Scientist: The target is a bacterial 2Fe-2S ferredoxin-type domain-containing protein, with this sequence: MIKVTYRSADGAEQAVAVEPGMSVMEVAMLQNVDGIVAECGGGCSCATCHVFVDDQWYDSFDAPADEESSMLEFLDGVQPTSRLSCQLLLRPDHDGLSLRTPHTQG

The starting minibinder is: SNYMNIMMFAADFAKKVGERAGISKEERKRIFRRNAAKYKGFLRGLMRDLVKLAGKEIARKALEDMYRAIKNEEERREARRIFEKVFEEVVND

Modelled complex:
């Protein structure tokens, strides 16, 4: 079990305990992380894909593939720590992972 | 997860069309966003708009570029199946 903390745009924090092997987005969906599940009701255009990975964790994930980088170019509010949560595969060494959802996409 | 991959592949396709046709990043974003608001018809609408703007020859080359960039063989095969079907529908409509 590893602990993952989601910080929403309004400042709320939700920590969940999960087994490694799922993506950050899959965990958010299964755990009904506030504001994420309701906004992903029917498509890939919702804000739950775009997250900011805290600086200390950013390099713990594989670099984005070309298509992820291309998708990020289309989003508002992209920062150097921006990733798509569906691409962030959780490993055992991600215990304590912290990330934020963007204001402008939610 | 298959729909999430399709959105990323569509974004890469749009980028490659824009690079080949000299379409600005701002215009590519507008085209992508107006089609992404649709639940159904997103890929068909995106393909139609890009083919209209850049021409089918450039769109064809951009599709091949996008397929070539996909590292995973299963994902490449699925992307080809979906995007080729839509491309043929758009250019024959």
């Amino acid at each position: 079990m590893i602990k993952v903390t989601y910080r929403s745009a309004d400042g709320a924090e939700q920590a969940v305990a999960v087994e490694p092997g799922m993506s950050v987005m899959e965990v958010a969906m299964l755990q009904n992380v506030d504001g994420i599940v309701a906004e992903c009701g029917g498509g890939c255009s919702c804000a739950t894909c775009h997250v900011f990975v805290d600086d200390q964790w950013y390099d713990s994930f594989d670099a984005p593939a070309d298509e992820e980088s291309s998708m990020l170019e289309f989003l508002d509010g992209v920062q150097p720590t921006s990733r798509l949560s569906c691409q962030l595969l959780l490993r055992p060494d991600h215990d304590g992972l912290s990330l934020r959802t963007p204001h402008t996409q939610g | 997860s298959n729909y999430m991959n399709i959105m990323m592949f569509a974004a890469d396709f749009a980028k490659k069309v824009g690079e080949r046709a000299g379409i600005s990043k701002e215009e590519r974003k507008r085209i992508f966003r107006r089609n992404a608001a649709k639940y159904k018809g997103f890929l068909r609408g995106l393909m139609r708009d890009l083919v209209k703007l850049a021409g089918k020859e450039i769109a064809r080359k951009a599709l091949e570029d996008m397929y070539r960039a996909i590292k995973n063989e299963e994902e490449r095969r699925e992307a080809r199946r979906i995007f080729e079907k839509v491309f043929e529908e758009v250019v024959n409509d």

Where do they meet?

Colleague: Binder helices 1 and 2 lie against a largely helical patch of the target, where hydrophobic M71 and F74 sit among acidic D66, E67, E68, E73 and D76. All structures and outcomes here are computed predictions, plausible but unverified by measurement.

Scientist: Each step is compared with the running best, initially the starting design. What does K15S do in helix 1?

Colleague: It underperforms in silico. The binder's K15 rests against target E73 and forms a salt bridge with it. Serine is short and uncharged, so it probably supplies neither contact, though the variant cannot be placed reliably.

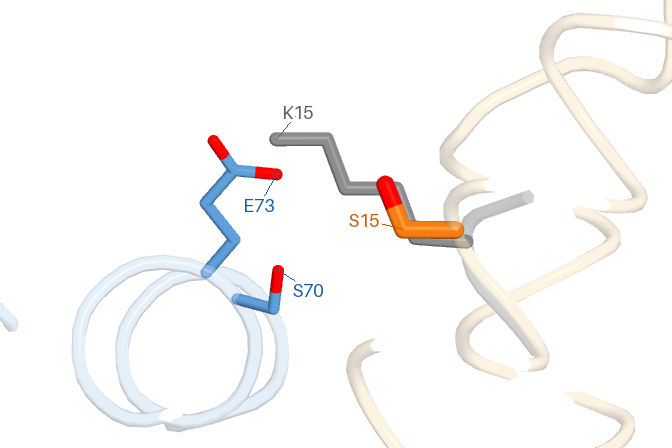
K15S near target S70 and E73, with the old side chain gray, the new one orange and target residues blue. The close-ups each come from a single predicted structure, whose polar contacts are dashed; the description keeps to bonds found in a majority of the models.

Scientist: And M8R, on the same helix?

Colleague: That substitution is predicted to be deleterious. M8 nestles among target E67, E68, M71, L84 and Q87. The variant's binding geometry is uncertain, but a charged group may suit this partly hydrophobic pocket poorly, despite the nearby glutamates.

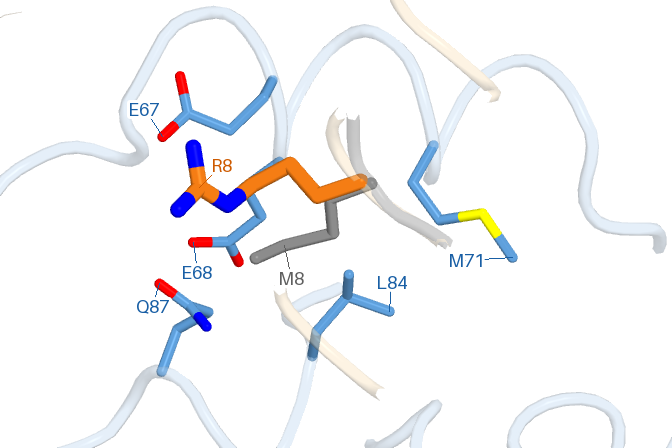
M8R, overlaid on the earlier design's pose, with target E67, E68, M71, L84 and Q87.

Scientist: What about F32A in helix 2?

Colleague: It comes out behind in the prediction. The F32 ring lies against target M71 and F74. No dependable arrangement emerges with alanine, whose methyl group presumably leaves that hydrophobic surface uncovered.

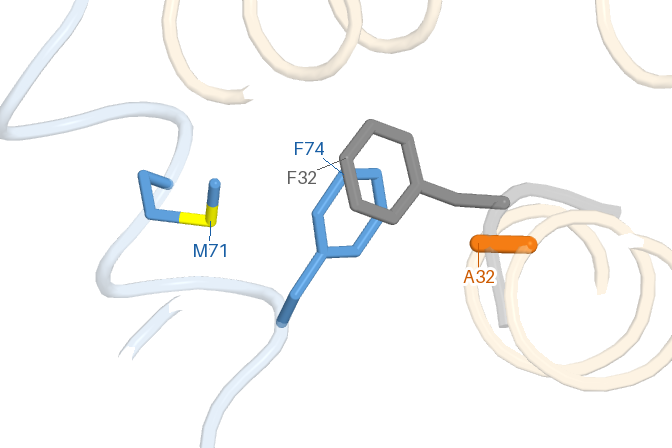
F32A beside target M71 and F74.

Scientist: How does E75R, over in helix 5, fare?

Colleague: It outperforms the start by a wide margin in silico and becomes the running best. The binder's E75 puts a negative charge close to target E67, whereas arginine forms a salt bridge there. Turning repulsion into attraction likely explains the gain, even though binder M4 loses contact with target M25.

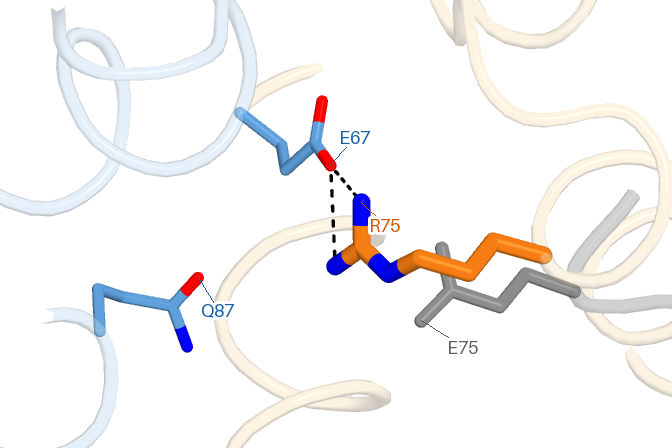
E75R with target E67 and Q87.

Scientist: With R75 carried forward, what follows from A14Y in helix 1?

Colleague: It is predicted to destabilize the complex severely. A14 only grazes target F74. Tyrosine may be too bulky for that space, although without a trustworthy structure of the variant, crowding remains an inference.

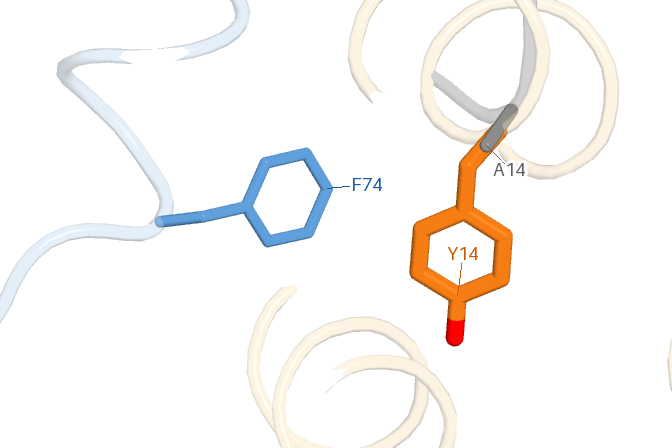
A14Y next to target F74.

Scientist: And A36V in helix 2?

Colleague: The prediction is neutral, so alanine stays. Valine turns a marginal touch on target G43 into proper packing, but that extra contact brings no evident benefit.

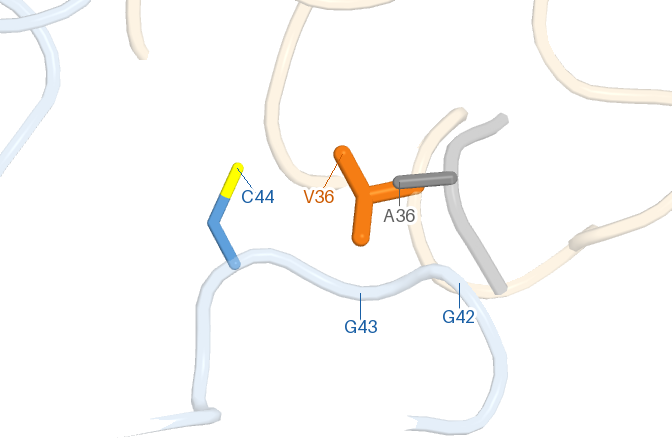
A36V near target G42, G43 and C44.

Scientist: Back in helix 1, what does K15Y do?

Colleague: It falls behind the running best in the prediction. Tyrosine gives up lysine's packing and salt bridge with target E73, and merely brushes S70 and E73. Binder R28 picks up a salt bridge to E73, apparently without making up the loss.

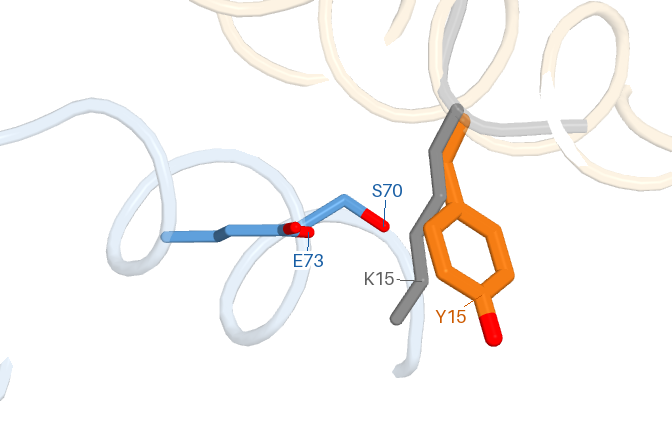
K15Y with target S70 and E73.

Scientist: How about another aromatic in helix 2, with F32W?

Colleague: That underperforms badly in silico. Phenylalanine fits against target M71 and F74, while the tryptophan variant has no well-defined placement. Taken with alanine, this suggests a space that needs filling but has limited room.

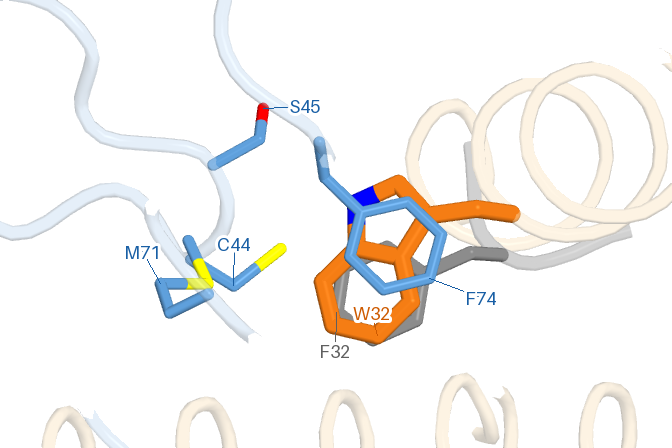
F32W among target C44, S45, M71 and F74.

Scientist: What happens with D12N in helix 1?

Colleague: It comes out level in the prediction and is not kept. D12 contacts target E67 and S70, with a hydrogen bond to S70. Asparagine keeps that bond and the E67 contact, and adds a hydrogen bond to D66. Binder K16 also gains a salt bridge with D66, and binder M7 meets target C46. The contacts don't explain why these additions yield nothing.

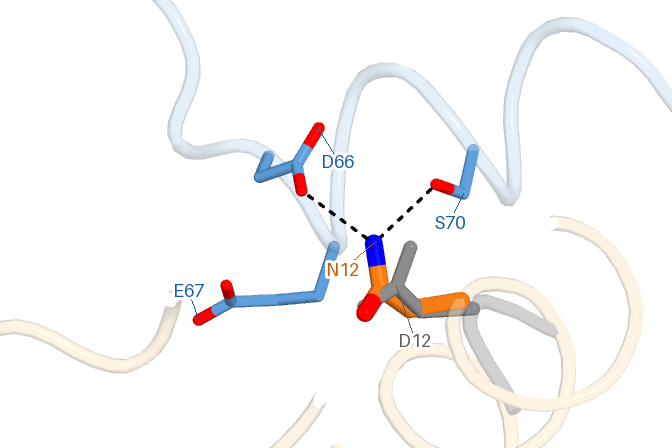
D12N beside target D66, E67 and S70.

Scientist: And F9D, a turn earlier?

Colleague: This step is predicted to destabilize the complex. F9 leans on target E67, and aspartate replaces that packing with a nearby negative charge. It probably introduces the kind of repulsion that E75R removes.

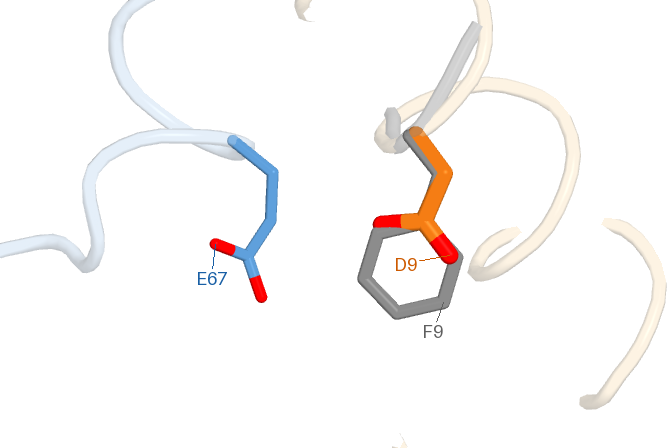
F9D next to target E67.

Scientist: What does leucine do at position 12, in D12L?

Colleague: It is predicted to be beneficial, and joins R75 in the running best. Leucine gives up the hydrogen bond to target S70 and settles against D66 and E67, while binder K15 loses its packing against E73 but keeps the salt bridge. Since asparagine is neutral in the prediction, removing the charge seems insufficient, and leucine's nonpolar packing may supply the gain.

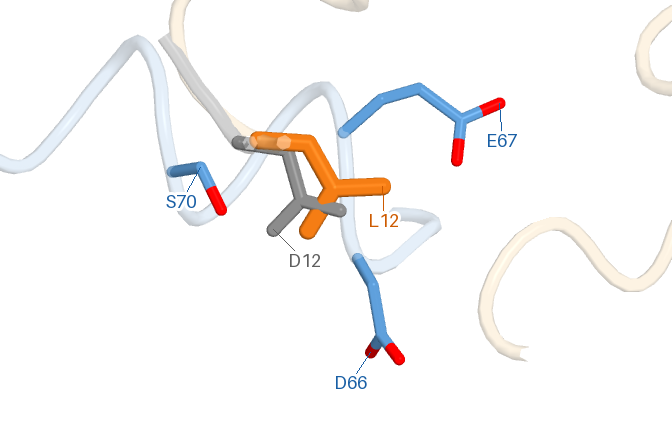
D12L with target D66, E67 and S70.

Scientist: On that background, how does F32L compare?

Colleague: The two are about even in silico, and F32 stays. Leucine keeps the contact with target F74 but loses M71. Meanwhile binder K15 regains its packing against E73, and binder R28 meets F74. A medium-sized hydrophobic side chain appears adequate here, perhaps helped by those adjustments.

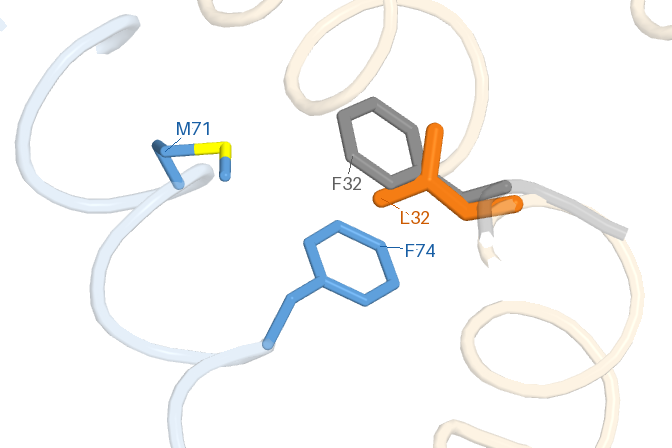
F32L beside target M71 and F74.

Scientist: And the substitution K15I?

Colleague: It is predicted to be neutral, so lysine remains. Isoleucine trades the salt bridge with target E73 for packing against S70, E73 and F74. That may compensate in a way serine and tyrosine cannot, though those variants lack L12, so the comparison is imperfect.

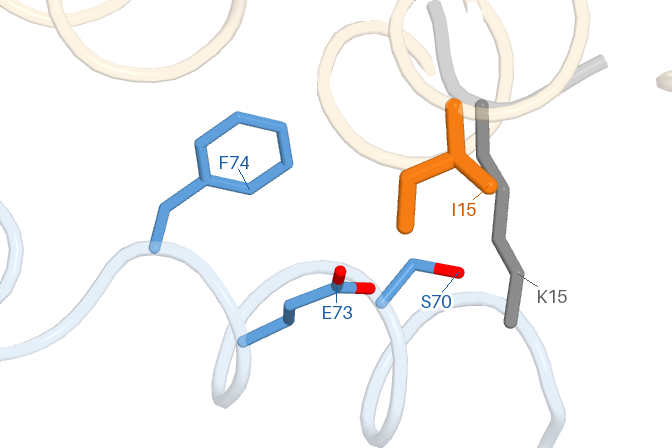
K15I near target S70, E73 and F74.

Scientist: What about R28L in helix 2?

Colleague: It comes out ahead in the prediction and is carried forward. Both arginine and leucine only skim target F74, so direct contact doesn't explain it. Elsewhere, binder A14 now sits against F74, and binder K25 forms a salt bridge with target E73. The benefit may come indirectly, through those neighbours.

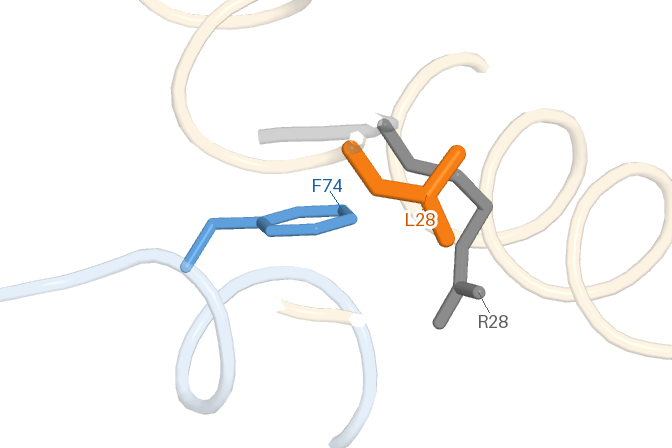
R28L next to target F74.

Scientist: With L28 in place, what does A14S do?

Colleague: It makes little difference in silico, and alanine is retained. Both side chains lie against target F74. Set beside the tyrosine result, this suggests that small size matters more than polarity at position 14.

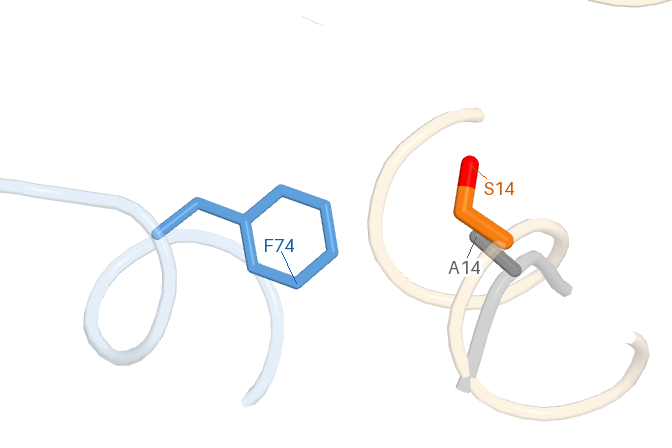
A14S beside target F74.

Scientist: And Y3M, near the beginning of helix 1?

Colleague: The prediction is essentially unchanged, so the running best stands. Tyrosine scarcely reaches target C46, and methionine makes only glancing contact with G43 and C44. The position looks peripheral.

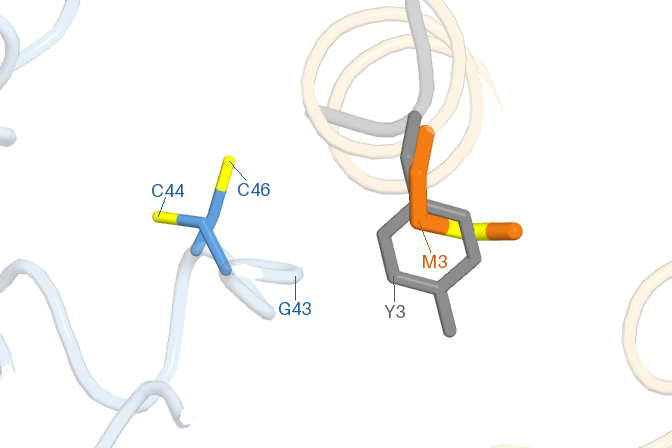
Y3M near target G43, C44 and C46.

Scientist: How does L12V fare?

Colleague: Valine underperforms leucine in silico. In the running best, L12 now contacts target E67 and S70, whereas valine reaches only E67. Binder R75 also loses a hydrogen bond it has acquired to target Q87, although binder M4 regains target M25. Leucine's longer reach may matter, and beta-branched valine is generally less comfortable in a helix.

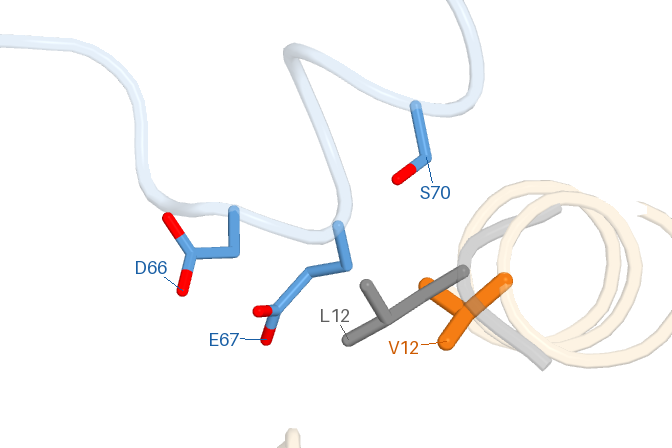
L12V with target D66, E67 and S70.

Scientist: What does K25H do in helix 2?

Colleague: It is predicted to be neutral and is not adopted. Histidine replaces the salt bridge to target E73 with a hydrogen bond to that residue's backbone, and rests against E73 and F74. Binder K29 gains a salt bridge with target D76. The gains and losses seem to balance.

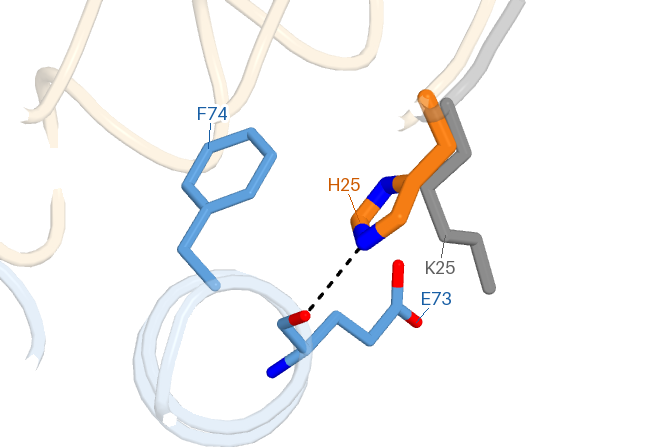
K25H beside target E73 and F74.

Scientist: Which design is best overall?

Colleague: The one carrying D12L, R28L and E75R. It comes out far ahead of the start in the prediction, with a confidently modelled interface. Its sequence is: SNYMNIMMFAALFAKKVGERAGISKEELKRIFRRNAAKYKGFLRGLMRDLVKLAGKEIARKALEDMYRAIKNEERRREARRIFEKVFEEVVND

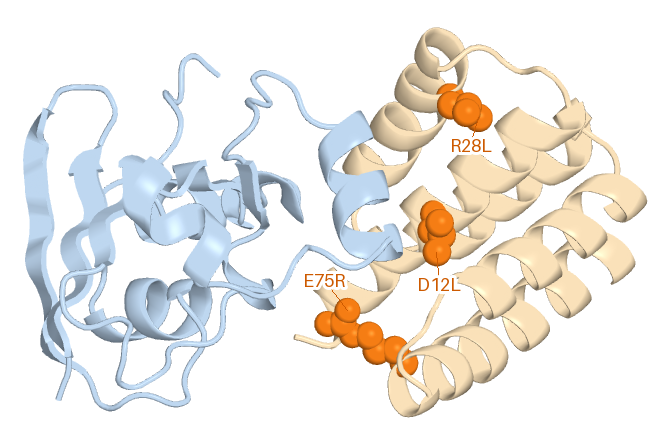
The whole final complex, with the target pale blue, the binder pale orange and side chains that differ from the start as orange spheres.

Scientist: So what does this target want from a binder?

Colleague: The predictions favor a hydrophobic centre bordered by positive charge. Binder M7, M8, A11 and F32 cover target M71, the latter two also meeting F74, while M4 lies against target C46, C49 and C86. Around them, binder R75 pairs with target E67, K15 and K25 with E73, and R33 with D76. The roles of M4, M7, A11 and R33 rest on modelled contacts alone.

The predicted preferences are arginine at binder position 75, leucine at 12 and 28, methionine at 8, phenylalanine at 9, phenylalanine or leucine at 32, and something small at 14. Lysine can give way to isoleucine at 15 or histidine at 25, both of which pack against the target. The predictions argue against acidic residues facing target E67, arginine at 8, serine or tyrosine at 15, shortening L12 to valine or F32 to alanine, and above all the bulk of tyrosine at 14 or tryptophan at 32.